Student: What surface does this minibinder cover on its target, a MIP18 family-like domain-containing protein from Rhodospirillaceae?

The target sequence is MSKPAYFPDDGLGLNDFLRAGTLDVPEPDWIHVRTPLSKIEYPLDVEATRSAVLDNLTLVFDPELPVNIVELGLIYRVEVSPEGKVEIDMTLTAPNCPVAGSMPAIVERGAAVVPGVTEAKVNLTWSPAWSIERASEDARLALGM

The starting binder is SRERYERLIRKYARLKRKIEDMYNDYVDNYGPDDPDPAIDIAFYSEQAANAAKAIETLERMLQ

Tutor: Its two helices cover a hydrophobic patch around target L59, V60, F61 and P66, extending to L141 and A142 and bordered by charged E71, R109 and D138. The structures and binding effects here are all computed, presumably sensible estimates but not measurements. Each design modifies the template, meaning the best binder so far.

Student: Is the binder weaker or stronger with Y44M?

Tutor: Weaker, in the prediction. On helix 2, Y44 only grazes target V113, and methionine finds no lasting contact. The binder shifts, but so small a lost contact hardly explains the result.

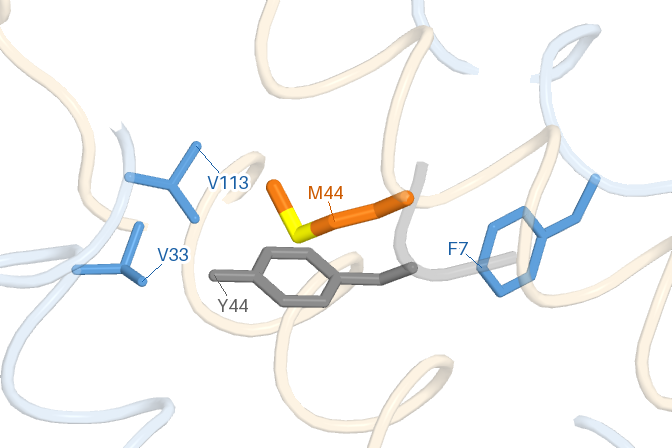
Y44M near target F7, V33 and V113, with the old side chain gray, the new one orange and target residues blue. In every panel, a dashed line is a polar contact in that particular model; only those that persist from model to model count as bonds in the text.

Student: Does M22L improve binding, or is it a liability?

Tutor: Neither; it's predicted to be neutral. On helix 1, methionine rests against target L59, while leucine brushes E27, N56 and L59. Close packing here may be dispensable.

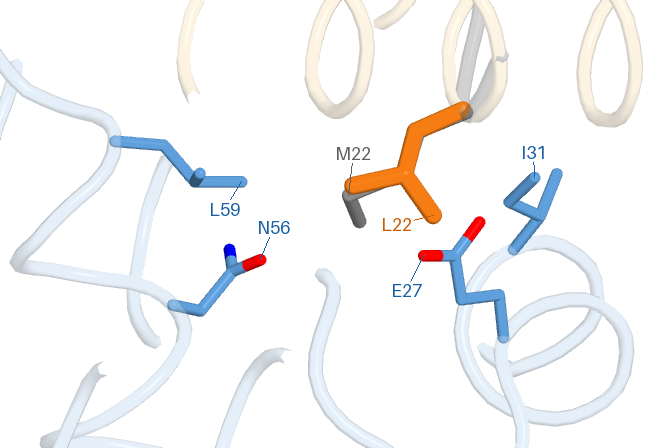
M22L beside target E27, N56 and L59, with the old binder laid onto the new pose.

Student: Would the binder bind better or worse after G31D?

Tutor: Neither, it's expected to be similar. Neither residue engages the target from this loop. Binder D40 loses its salt bridge to target R109 at no evident cost.

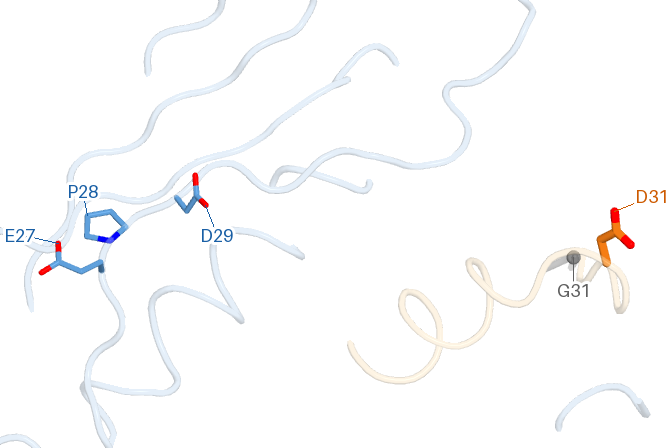
G31D with target E27, P28 and D29.

Student: Say whether G31R raises binding.

Tutor: It doesn't; predicted binding is flat. Arginine just reaches target P36. The position tolerates either charge, probably because it lies outside the main interface.

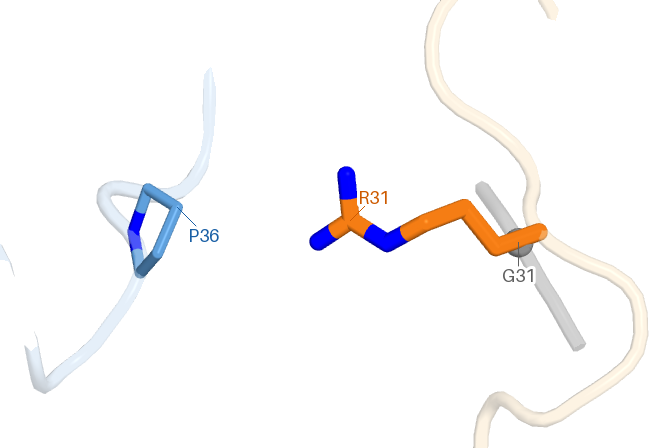
G31R near target P36, with the old binder overlaid on the new pose.

Student: Is the interaction likely to be reinforced by L8S with Y30M?

Tutor: No, it's predicted to be severely undermined. On helix 1, L8 nestles against target D138, L141 and A142, whereas serine offers only a hydrogen bond to D138. Y30M removes a faint contact with target K3. Losing leucine's hydrophobic packing seems the likelier cause, though the substitutions aren't separated.

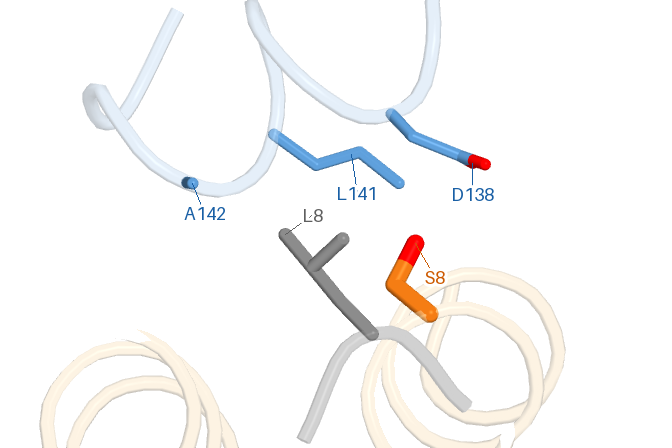
L8S with target D138, L141 and A142.

Student: Does A51I improve binding to the target?

Tutor: Yes, as modelled. Both residues meet target F61 from helix 2, but the larger isoleucine plausibly covers the ring better, even as binder N50 loosens from it. A51I joins the template.

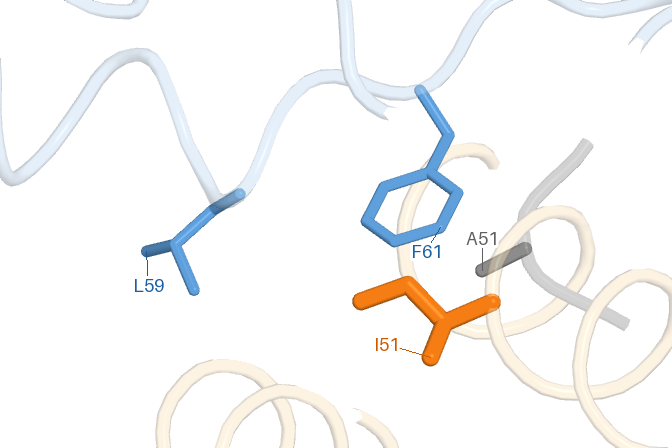
A51I beside target L59 and F61.

Student: Weaker or stronger with E20Q and Y23F?

Tutor: Neither, by prediction. On helix 1, Q20 gains contact with target F7, while F23 loses tyrosine's light touch on it. These changes may cancel, or both may matter little.

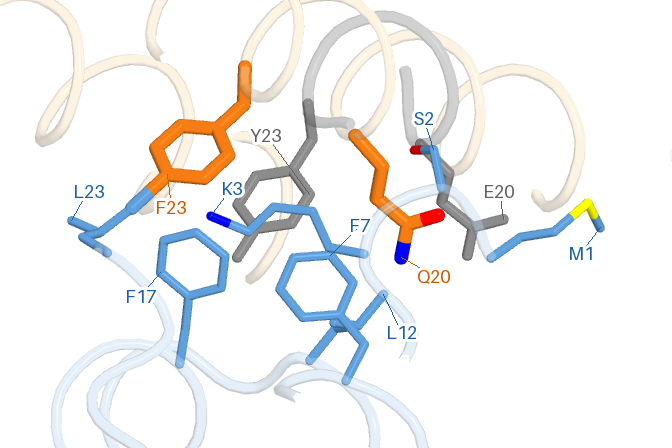
E20Q and Y23F with target residues including F7, L12 and F17.

Student: Is A49I with N50E an improvement or a liability?

Tutor: A large predicted liability. On helix 2, I49 gains contact with target P8, and E50 skims F61 where asparagine skims both F61 and P63. The binder adopts a different pose, which can't be pinned on either substitution alone.

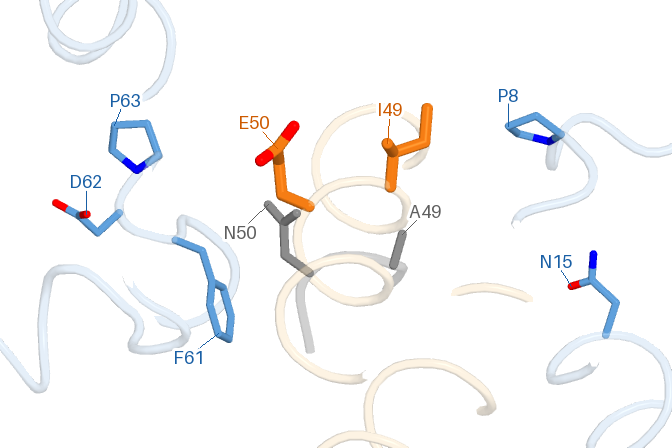
A49I and N50E near target P8, F61, D62 and P63.

Student: Would it bind better or worse after A54F?

Tutor: Far worse, the prediction says. On helix 2, A54 fits against target F61 and P66. Phenylalanine also reaches V67 and A142, but binder Y12 loses its hydrogen bond to the target's P66 backbone, and binder L15 leaves F61. The ring probably crowds an already snug site.

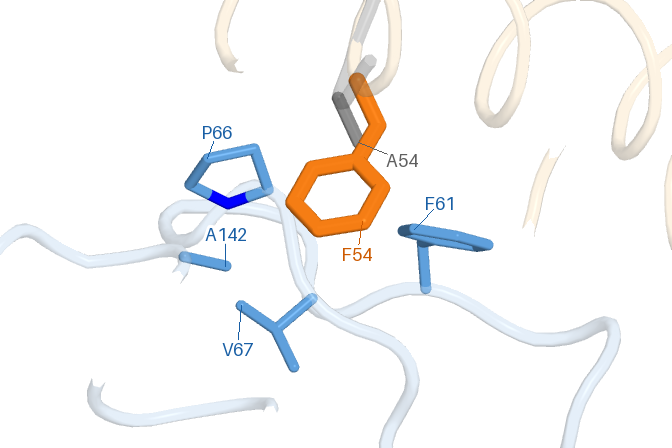
A54F among target F61, P66, V67 and A142.

Student: Tell me whether D34Y raises binding.

Tutor: It doesn't; it sharply lowers computed binding. Loop residue D34 forms a salt bridge with target R34. Tyrosine instead lies along target T35, P36 and L37, in a different binding pose, suggesting that the charge pair helps orient the binder.

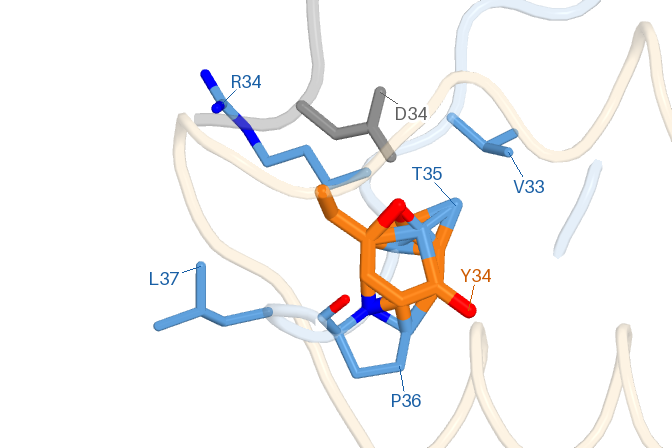
D34Y by target R34, T35, P36 and L37, with the old binder superposed on the new pose.

Student: Is D40Q likely to reinforce the interaction?

Tutor: Yes, it's predicted to. On helix 2, D40 forms salt bridges with target R34 and R109 in this template. Glutamine lies against R109 and hydrogen-bonds to it. Its longer, neutral side chain may fit better and cost less to take out of water. D40Q is carried forward.

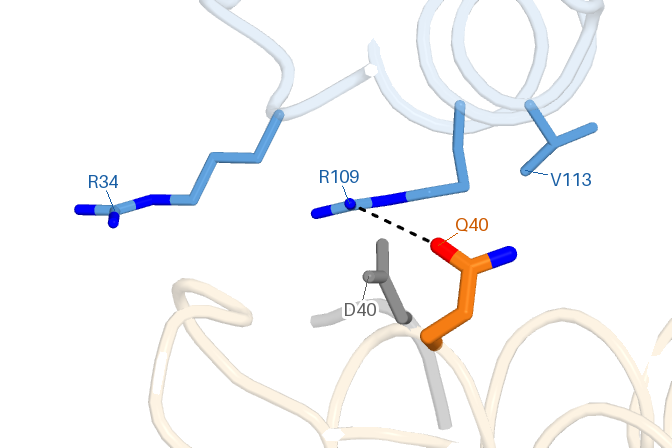
D40Q with target R34, R109 and V113.

Student: Does D36E improve binding?

Tutor: No, it makes predicted binding worse. Neither loop residue holds the target, so the effect looks indirect: the binder shifts, parting its L15 from target L59 and its Q40 from target R109.

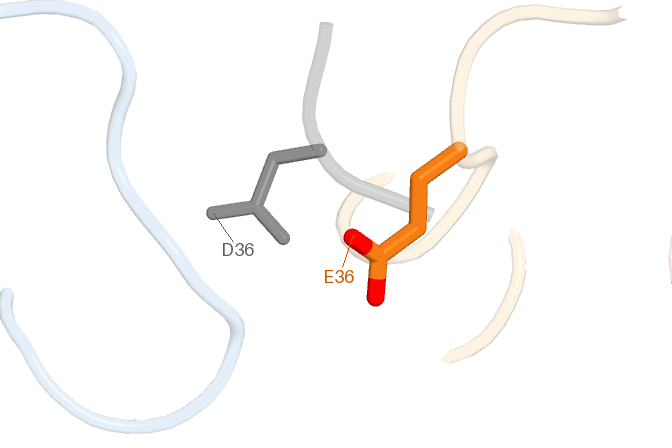
D36E, with the old binder laid onto the new pose and no target residue close enough to draw.

Student: Weaker or stronger with F43L and N50E?

Tutor: Much weaker, as modelled. On helix 2, F43 sits among target V60, I106, R109 and G110. In a different pose, leucine meets target W30, N56, L59 and G110, and E50 moves to target S102. Losing the broad aromatic ring may unseat the helix, but N50E also features in an earlier design that changes pose, so it could be responsible.

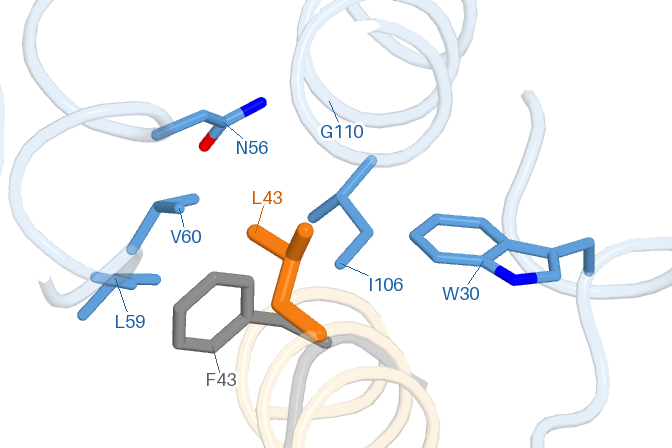
F43L with target W30, N56, L59, V60, I106 and G110, the old binder overlaid on the new pose.

Student: Does I51Y help, or is it a liability?

Tutor: It's a serious liability in the prediction. Tyrosine keeps target F61, reaches L59, and hydrogen-bonds to N68 and the T58 backbone. However, binder L15 loses both L59 and F61, and binder Y5 loses its bond to the target's L141 backbone. Position 51 seems to want more bulk than alanine but less than tyrosine.

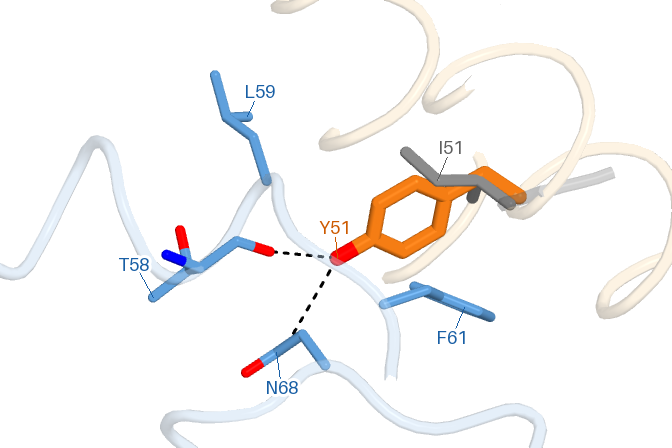
I51Y among target T58, L59, F61 and N68.

Student: Would it bind better or worse after Y12L with P37Y?

Tutor: Worse, going by the prediction. On helix 1, leucine retains target F61 but has no hydroxyl to bond with the P66 backbone. In the loop, Y37 merely grazes target P4. The missing hydrogen bond is a plausible cause, though it isn't isolated.

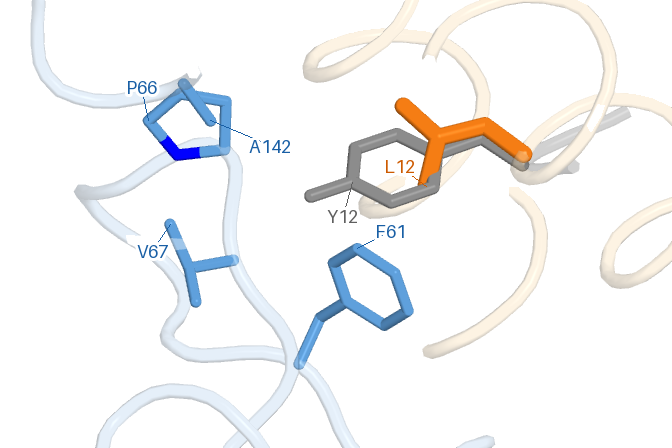
Y12L near target F61, P66, V67 and A142.

Student: Say whether I19A with P37Y raises binding.

Tutor: It does, by prediction, and both enter the template. On helix 1, alanine keeps isoleucine's contact with target L59, while Y37, like proline, has no stable partner. Binder Y12 settles against target P66, and binder Q40 and F43 against V113, although Q40 releases R109. A smaller residue at 19 might allow this reseating, but neither substitution can take sole credit.

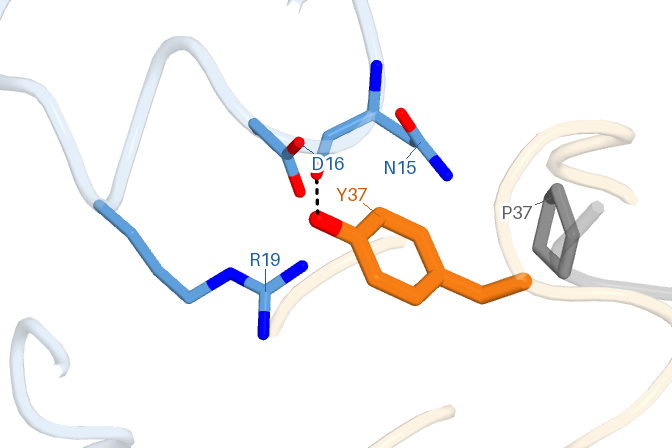
P37Y with target N15, D16 and R19, the old binder superposed on the new pose.

Student: Is the interaction likely to be reinforced by R14D?

Tutor: No, it's expected to stay as is. Neither residue engages the target from this helix 1 position, which probably explains why reversing the charge is tolerated.

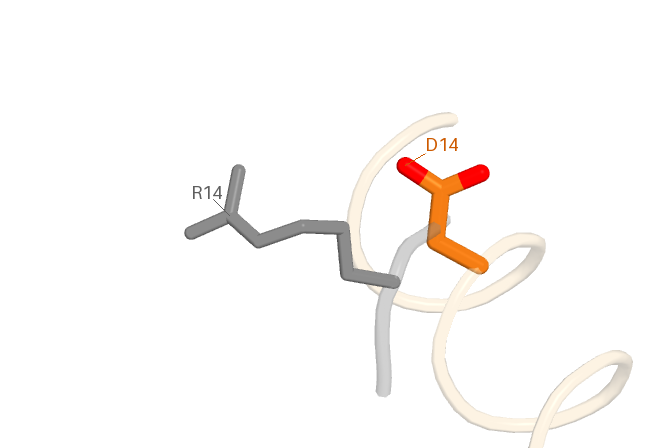
R14D, with no target residue near enough to draw.

Student: Which design is best overall?

Tutor: The one carrying I19A, P37Y, D40Q and A51I. It is predicted to bind far better than the start, with a confidently modelled interface.

Its sequence is SRERYERLIRKYARLKRKAEDMYNDYVDNYGPDDPDYAIQIAFYSEQAANIAKAIETLERMLQ

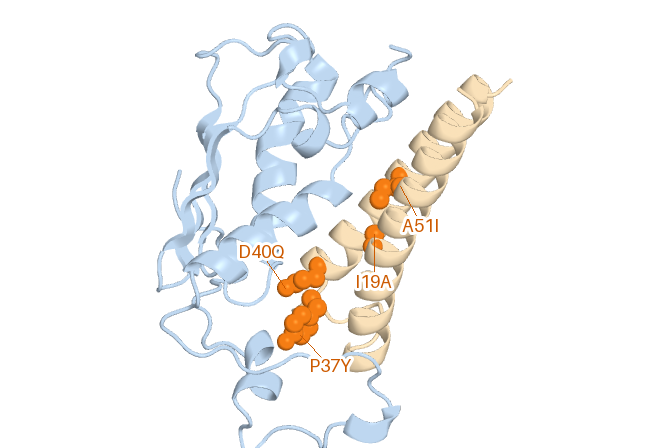
The final complex, with the target pale blue, the binder pale orange and side chains that differ from the start as orange spheres.

Student: So what does this target want from a binder?

Tutor: The predictions favor closely fitted hydrophobic cover for target L59 and F61: leucine at binder position 15, a medium aliphatic residue at 51 and a small one at 54, with alanine sufficient at 19. They also favor keeping the binder's aromatics. Y12 bonds to the target's P66 backbone, F43 lies over V60 and G110, and Y44, in the best design, meets L59 and V113 and hydrogen-bonds to N56.

At the edges, they favor binder L8 against target L141 and A142, glutamine over aspartate at 40, and retaining D34 and D36 in the loop. Binder R7 and K11 pair with target D138, though neither is varied. The predictions disfavor a small polar residue at 8, on the evidence of a paired substitution, and large rings at 51 or 54, which gain local contacts while displacing those around them.